The target is a DUF3572 domain-containing protein from Erythrobacteraceae: MGDKYSYEKAFTIPQPPDSRFEDNSLSAQTLALAAIGWLVGDAERAERYMAMTGLDPDALRNGLADDAVLASILEFLTNYEPDLIKAAEALATTPEEIVAAHQELAQ

The starting binder is a nanobody of 125 residues: EVQLVESGGGLVQPGGSLRLSCAASGFTFSDYYMSWVRQAPGKGLEWIGRILRIGIAQYNPSLKSLVTISRDNSKNTLYLQMNSLRAEDTATYYCARGTTGGGPPVGSIGGLDYWGQGTTVTVSS

Predicted structure:
């Protein structure tokens, strides 16, 4: 069976603490972490993201505390509006908030 | 055929404001990301920002406080509002067309396939 390359399994990522709603930078990090969870659920989308960034799955998982890695996740969504819209819907947020979170993390 | 025509440039005093327009024709404007780029005399191209089809803009961080990009899809027109202008903002300003699903990476000018002729802004005391 060919489940060795399931990006979803490789990226089982702990959820951030629920007390991270106190400022925009904490909200931006939480949003980016939710976004990578959604992004890796589609193998083709995950492969496009990896190709864009040059990250392999281990580097991505190990870099989730790095604002530059988190910003690249949101940037990937802003680079293709159909994915941006789908991600916003899936995460119960708006395209505007995803763009704002990207700008905050990319400072 | 694709045409992009910028207008609204001219002479403005430091601290002043100016709104540039870009009239688009020959393609379905509402389907495209659009960008503003500028070139100061003797300098290279500097990406200002881009705007998504749904009207959300992304900016060069160094220019974010000075500019606002908007679009009116019903008029096939892209806008650049500039405020608190300085002498270093003297440049030729270009609008450029991105792609239908997105653009090149944020901050890139390499994937912009059609460019206007530019409109010149001079900020002089």
């Amino acid at each position: 069976m060919g489940d060795k390359y399931s990006y979803e399994k490789a990226f089982t990522i702990p959820q951030p603490p629920d007390s991270r709603f106190e400022d925009n930078s904490l909200s931006a990090q939480t949003l980016a972490l939710a976004a990578i969870g959604w992004l890796v659920g589609d193998a083709e989308r995950a492969e496009r993201y990896m190709a864009m960034t040059g990250l392999d799955p281990d580097a991505l998982r190990n870099g989730l505390a790095d604002d530059a890695v988190l910003a690249s996740i949101l940037e990937f969504l802003t680079n293709y509006e159909p994915d941006l819209i789908k991600a916003a819907e899936a995460l119960a947020t708006t395209p505007e908030e995803i763009v704002a979170a990207h700008q905050e993390l990319a400072q | 055929e694709v045409q992009l025509v910028e207008s609204g440039g001219g002479l403005v005093q430091p601290g002043g404001s100016l709104r540039l327009s870009c009239a688009a024709s020959g393609f379905t404007f509402s389907d495209y990301y659009m960008s503003w780029v500028r070139q100061a005399p003797g300098k290279g191209l500097e990406w200002i920002g881009r705007i998504l089809r749904i009207g959300i803009a992304q900016y060069n961080p160094s220019l974010k406080s000075l500019v606002t990009i908007s679009r009116d899809n019903s008029k096939n027109t892209l806008y650049l509002q500039m405020n608190s202008l300085r002498a270093e903002d003297t440049a030729t300003y270009y609008c450029a067309r991105g792609t239908t699903g997105g653009g090149p990476p944020v901050g890139s000018i390499g994937g912009l396939d059609y460019w206007g002729q530019g409109t010149t802004v001079t900020v002089s005391s």

The site comprises the target's helical residues Glu75, Thr78, Asn79 and Glu81, its loop residue Tyr80, and a helical stretch from Pro95 to Gln103. Numbering runs sequentially along each chain and follows no antibody scheme. At the start, the binder's Tyr33, Arg50 and Gln58 hydrogen-bond to target Thr78, while its Tyr33, Arg53 and Ile54 gather around target Glu81. Binder Ile56 rests on target Pro95, Glu96 and Val99, and binder Val106 lies against target Glu75.

All structures and binding effects described here, however plausible, are computed and have not been measured. Each mutant is made from the current lead, the best design so far, and is compared with it.

What does Arg50Ser, in the binder's CDR2, do to the starting design?

Result: Computed binding goes down sharply, and the edit is dropped. Arg50 hydrogen-bonds to target Thr78 and Asn79, reaching the backbone of Thr78 as well. With serine, the nanobody cannot be placed reliably on the target. Serine can form hydrogen bonds too, but is probably too short to span this gap.

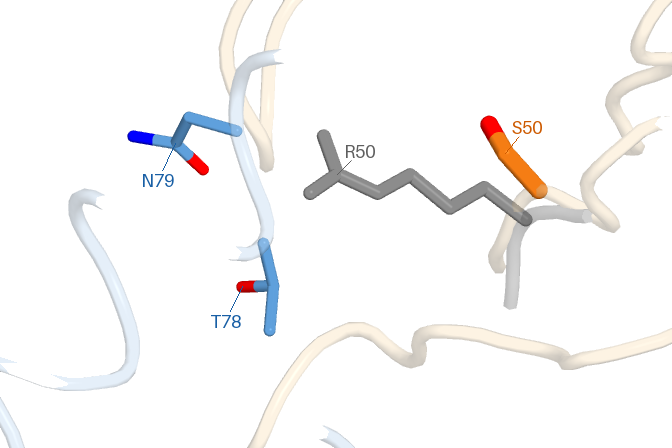
Arg50Ser beside target Thr78 and Asn79, with the old side chain in gray, the new one in orange and the target's residues in blue. Each close-up shows one of several predicted models, with close polar atoms joined by dashes; only those that persist from model to model count as bonds in the text.

How does Tyr33His, in CDR1, fare?

Result: It is predicted to be highly damaging and is not kept. Tyr33 lies against target Glu81 and hydrogen-bonds to the target backbone at Thr78 and Glu81, whereas the histidine mutant has no dependable bound arrangement. Histidine is also aromatic and polar, but may lack the reach of the tyrosine hydroxyl.

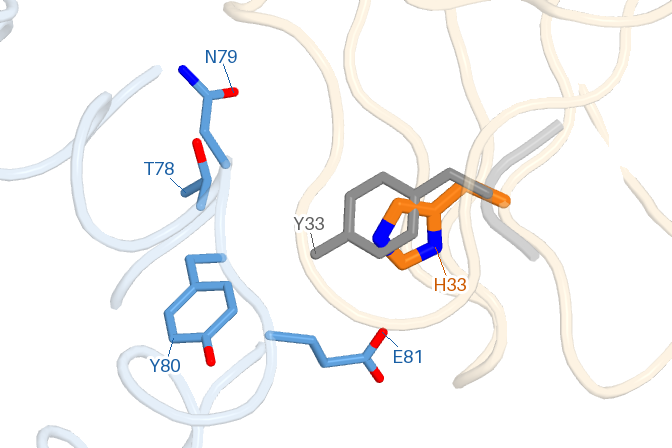
Tyr33His with target Thr78, Asn79, Tyr80 and Glu81.

What follows when Arg53Lys exchanges one positive side chain for another in CDR2?

Result: Computed binding goes up greatly, and this mutant becomes the current lead. Lys53 keeps the backbone hydrogen bond to target Glu81 and still packs against it, but the arginine's salt bridge is gone. Binder Tyr33 also loses its hydrogen bond to the backbone of that glutamate. These losses do not explain the gain, though they show that a design can do better without a salt bridge.

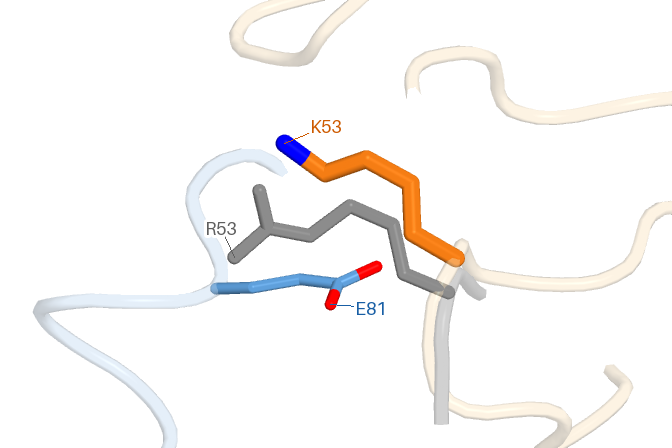
Arg53Lys next to target Glu81.

With Lys53 in place, what is the effect of Tyr59His in CDR2?

Result: The mutant is inferior by the score, so Tyr59 stays. Either ring only grazes target Gln103, and the contacts offer no clear reason for the decline.

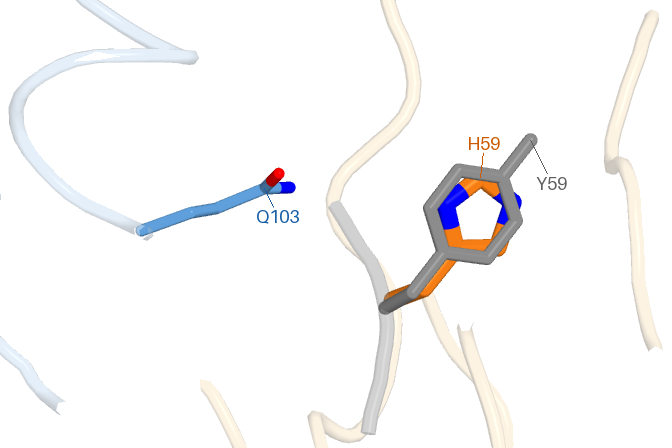
Tyr59His near target Gln103.

What happens with Tyr33Ser + Pro104Gly, which alters CDR1 and CDR3 together?

Result: The pair is predicted to impair binding and is set aside. Ser33 lacks the tyrosine's hydrogen bond to the backbone of target Thr78 and hardly reaches target Glu81. Binder position 104 brushes target Asn79 before and after.

Elsewhere, binder Arg50 loses a hydrogen bond to target Thr78 and binder Ile54 stops packing against target Glu81, while binder Gln58 gains contact with target Val99. A backbone hydrogen bond between binder Gly102 and target Asn79 gives way to one between binder Gly101 and target Glu81. This mutant alone cannot tell us which edit is responsible.

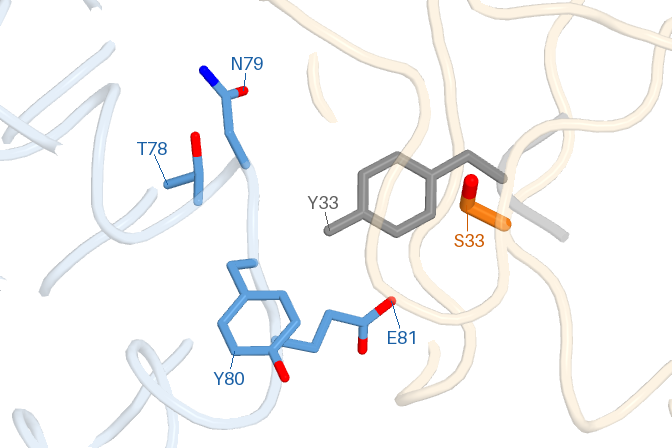
The Tyr33Ser edit with target Thr78, Asn79, Tyr80 and Glu81.

How does the design respond to Pro104Tyr + Pro105Lys, replacing adjacent prolines in CDR3?

Result: The prediction is strongly deleterious, and neither edit is kept. The prolines make only glancing contact, with target Asn79 and Glu75 respectively, and their larger replacements add no firm interaction. Binder Leu52 loses its packing against target Glu81, and binder Gly102 its backbone hydrogen bond with target Asn79. Because proline restricts the backbone, replacing both may reshape the loop.

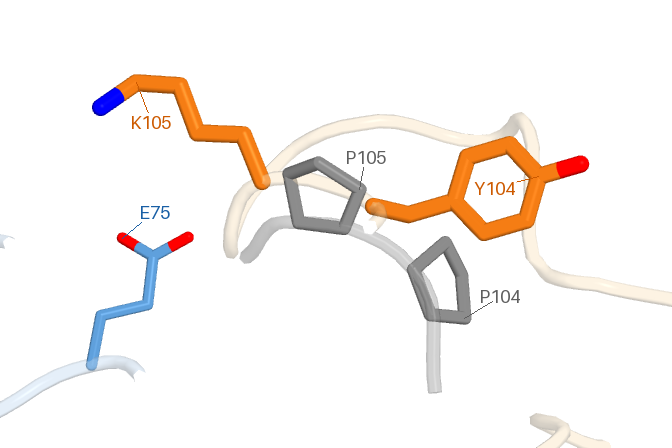
Pro104Tyr + Pro105Lys near target Glu75.

What does Tyr33Ser do on its own?

Result: Computed binding goes down steeply, leaving the current lead unchanged. Without the tyrosine that links target Thr78 and Glu81, no trustworthy complex emerges. Serine offers a hydroxyl but no ring to carry it outward, so length and packing probably both matter. The milder decline of Tyr33Ser + Pro104Gly suggests that the glycine offsets some of the harm.

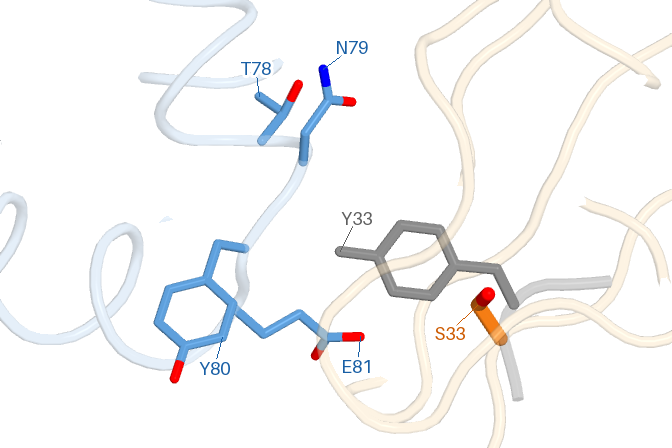
Tyr33Ser alongside target Thr78, Asn79, Tyr80 and Glu81.

What comes of Gly101Asp + Gly110Asp, which puts two acidic side chains into CDR3?

Result: The pair is predicted to be advantageous, and both edits join Lys53 in the current lead. Gly101 only skims target Asn79, whereas Asp101 packs against target Tyr80. Binder position 110 has no lasting target contact in either form. The new packing is a plausible source of the gain, but the two edits arrive together and neither can be credited alone.

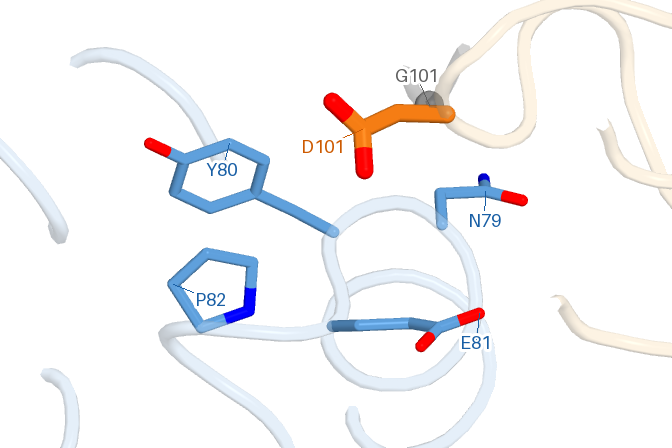
The Gly101Asp edit with target Asn79, Tyr80, Glu81 and Pro82.

How does Gln58His, in CDR2, compare with the current lead?

Result: It is far inferior by the score and is discarded. Gln58 both packs against target Thr78 and hydrogen-bonds to it. Histidine keeps the packing and extends it to target Val99 and His102, but its hydrogen bond goes to His102 instead. The binder's framework residue Lys64 also loses contact with target Gln103. The added contacts apparently do not make up for the particular ones lost.

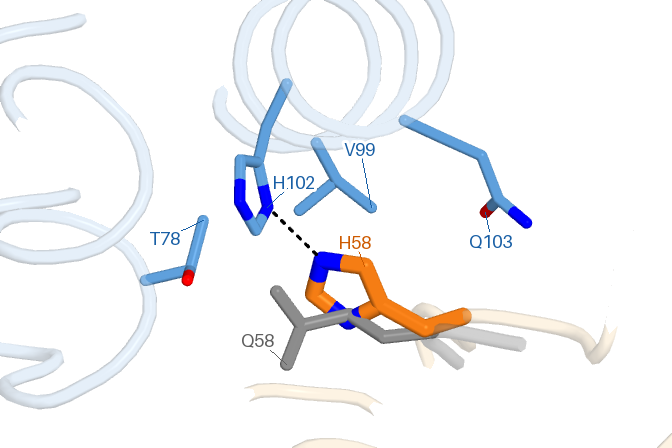
Gln58His among target Thr78, Val99, His102 and Gln103.

What is the outcome of Gln58Phe + Asp101Glu?

Result: Together they are predicted to impair binding severely, so neither is carried forward. The modelled complex is too uncertain for new contacts to be read. Phenylalanine cannot supply the glutamine's side-chain hydrogen bond to target Thr78, and glutamate lengthens the side chain that meets target Tyr80. Either change, or both, could be at fault.

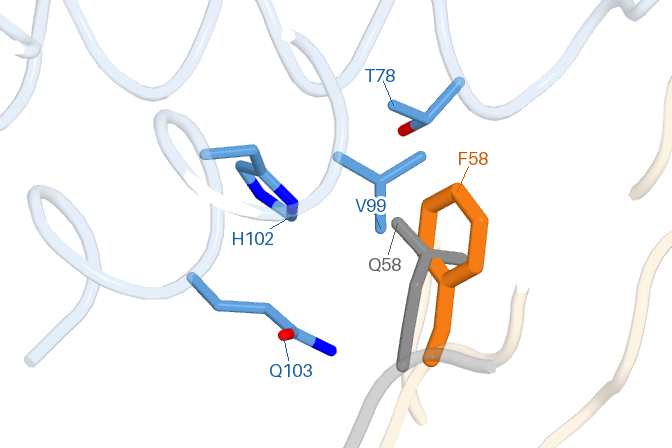
The Gln58Phe edit with target Thr78, Val99, His102 and Gln103.

What about Gln58Glu, which keeps the side chain's shape and adds a negative charge?

Result: Computed binding goes down, and Gln58 remains. Glu58 leaves target Thr78, packs against target Val99 and Gln103, and hydrogen-bonds to target His102. Binder Pro61 gains contact with target Gln107, while binder Lys64 again parts from target Gln103. Glutamine's amide can donate a hydrogen bond, which a charged carboxylate cannot. As with histidine, trading the bond to Thr78 for one to His102 seems a poor exchange.

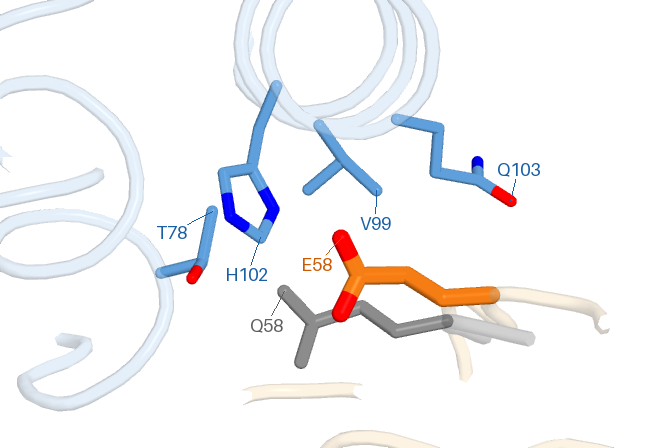
Gln58Glu facing target Thr78, Val99, His102 and Gln103.

What does an aromatic ring in CDR3, introduced by Asp101Tyr, bring?

Result: This edit is predicted to be deleterious and is left out. Both side chains pack against target Tyr80, so the contacts do not distinguish them. Aspartate's smaller size or its charge may suit the position better.

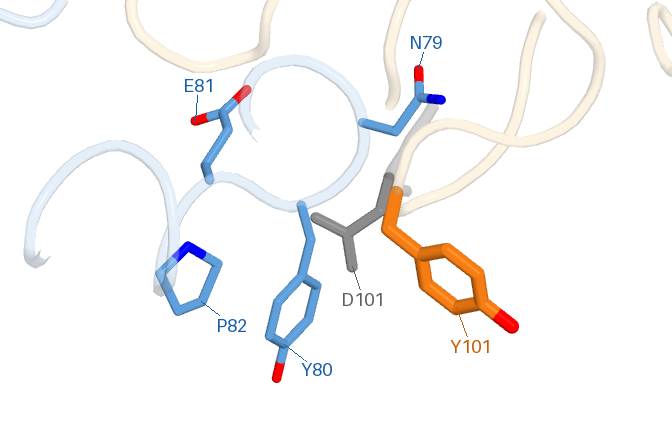
Asp101Tyr beside target Asn79, Tyr80, Glu81 and Pro82.

How does Tyr59Ser, which removes a ring from CDR2, turn out?

Result: The score places it below the current lead, which stands. Tyr59 in this lead hydrogen-bonds through its backbone to target Gln103, and serine does the same. Since histidine and serine both fall short, the tyrosine side chain may contribute something the target contacts do not show, perhaps support for the nanobody's own structure.

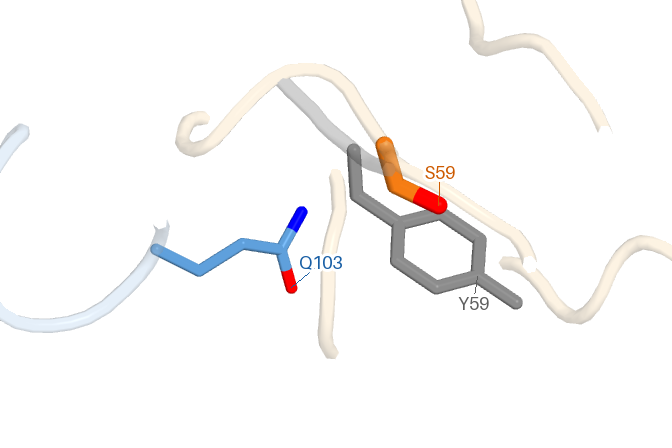
Tyr59Ser next to target Gln103.

What happens when CDR1 and CDR3 receive Tyr33Leu + Gly103Ala?

Result: Computed binding drops a long way, and both edits are rejected. Leu33 has no hydroxyl for the backbone of target Thr78 and scarcely meets target Glu81. Ala103 forms a backbone hydrogen bond with target Asn79, but binder Gly102 loses its own.

Binder Gln58 and Asp101 gain packing against target Val99 and Pro82, respectively. However, binder Arg50 loses a hydrogen bond to target Thr78, and binder Ile54 its packing against target Glu81. The same losses accompany Tyr33Ser + Pro104Gly, which suggests that Tyr33 helps seat its neighbors, although neither pair isolates that effect.

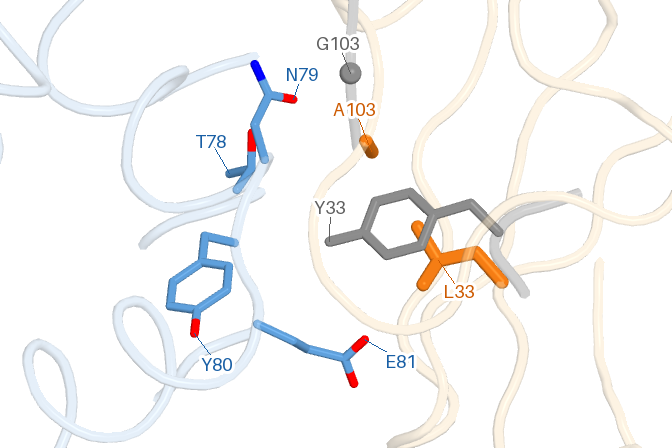
Tyr33Leu + Gly103Ala with target Thr78, Asn79, Tyr80 and Glu81.

What is the effect of Arg50Trp, which exchanges one large CDR2 side chain for another?

Result: It is predicted to be very damaging, and Arg50 is retained. The arginine hydrogen-bonds to target Thr78 and Asn79, while the tryptophan mutant finds no convincing position on the target. With both serine and tryptophan faring badly, the likely requirement is arginine's long, flexible reach and its charged, hydrogen-donating tip.

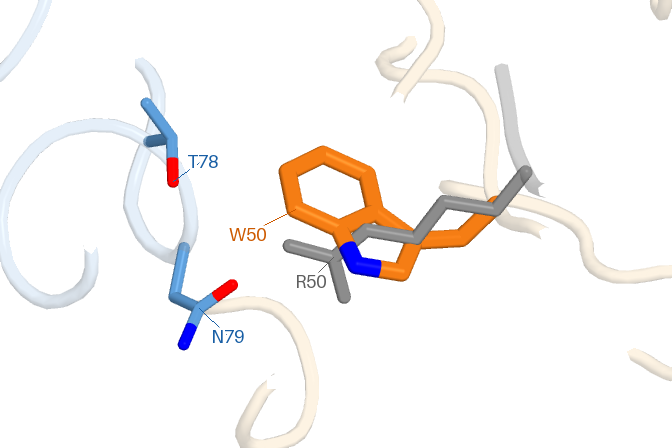
Arg50Trp near target Thr78 and Asn79.

How does Tyr33His behave now that the current lead carries Lys53, Asp101 and Asp110?

Result: Once again computed binding goes down sharply, and the edit is dropped. Tyr33 still hydrogen-bonds to the backbone of target Thr78 and rests on target Glu81, and histidine again leaves the complex poorly defined. The gains made elsewhere do not appear to lessen the dependence on this tyrosine.

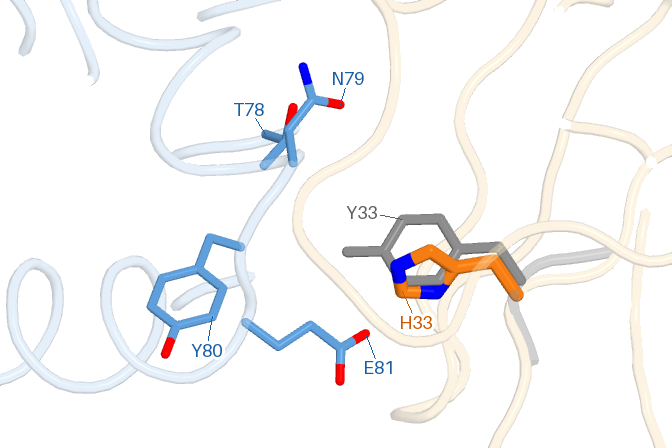
Tyr33His beside target Thr78, Asn79, Tyr80 and Glu81.

What does Pro104Gly, in CDR3, do by itself?

Result: It is predicted to be beneficial and enters the current lead. Where proline only brushes target Asn79, glycine makes a backbone hydrogen bond to it. Glycine has the backbone NH that proline lacks and allows a wider range of conformations, either of which could help the loop settle there. Its earlier pairing with Tyr33Ser shows how a damaging partner can hide a potentially useful edit.

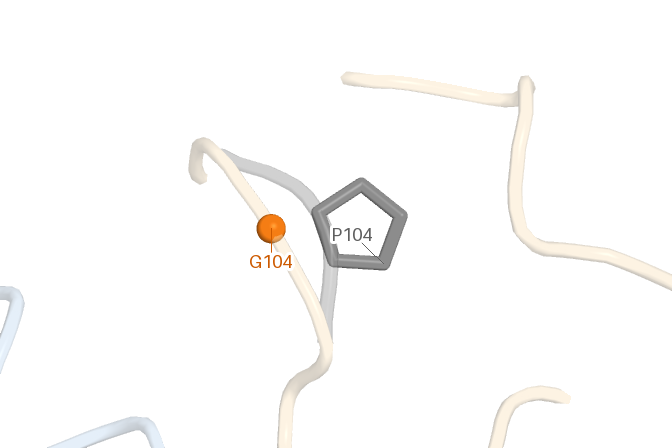
Pro104Gly, with no target residue near enough to be drawn.

The best design overall carries Arg53Lys + Gly101Asp + Pro104Gly + Gly110Asp. It is far superior to the start by the score, and its interface is predicted with confidence.

Its sequence is: EVQLVESGGGLVQPGGSLRLSCAASGFTFSDYYMSWVRQAPGKGLEWIGRILKIGIAQYNPSLKSLVTISRDNSKNTLYLQMNSLRAEDTATYYCARGTTDGGGPVGSIDGLDYWGQGTTVTVSS

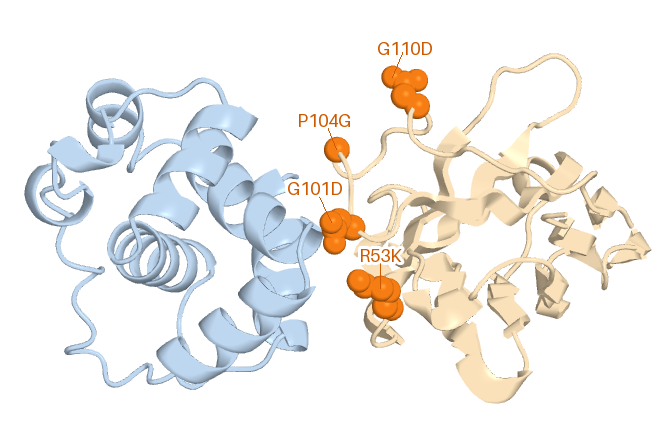
The whole final complex, with the target in pale blue, the binder in pale orange and the side chains that differ from the start as orange spheres.

Against this target, the predictions favor a binder that hydrogen-bonds to target Thr78 and Asn79 while packing around target Glu81. On the binder, that means a ring with a far-reaching hydroxyl at Tyr33, a long hydrogen-bond donor at Arg50 and a neutral amide at Gln58. Lysine is preferred to arginine at binder position 53, even without the salt bridge. The binder's aliphatic Leu52, Ile54, Ile56 and Val106 together cover target Glu75, Glu81, Pro95, Glu96, Val99 and His102, although no mutant tests them.

In CDR3, the predictions favor Asp101 against target Tyr80, adopted together with Asp110, and glycines at binder positions 102 and 104 whose backbones bond to target Asn79. They disfavor smaller side chains in place of binder Tyr33 or Tyr59, serine or tryptophan at 50, tyrosine at 101, and the bulky tyrosine and lysine pair at 104 and 105. They also disfavor edits at binder position 58 that gain new contacts at the expense of the hydrogen bond to target Thr78.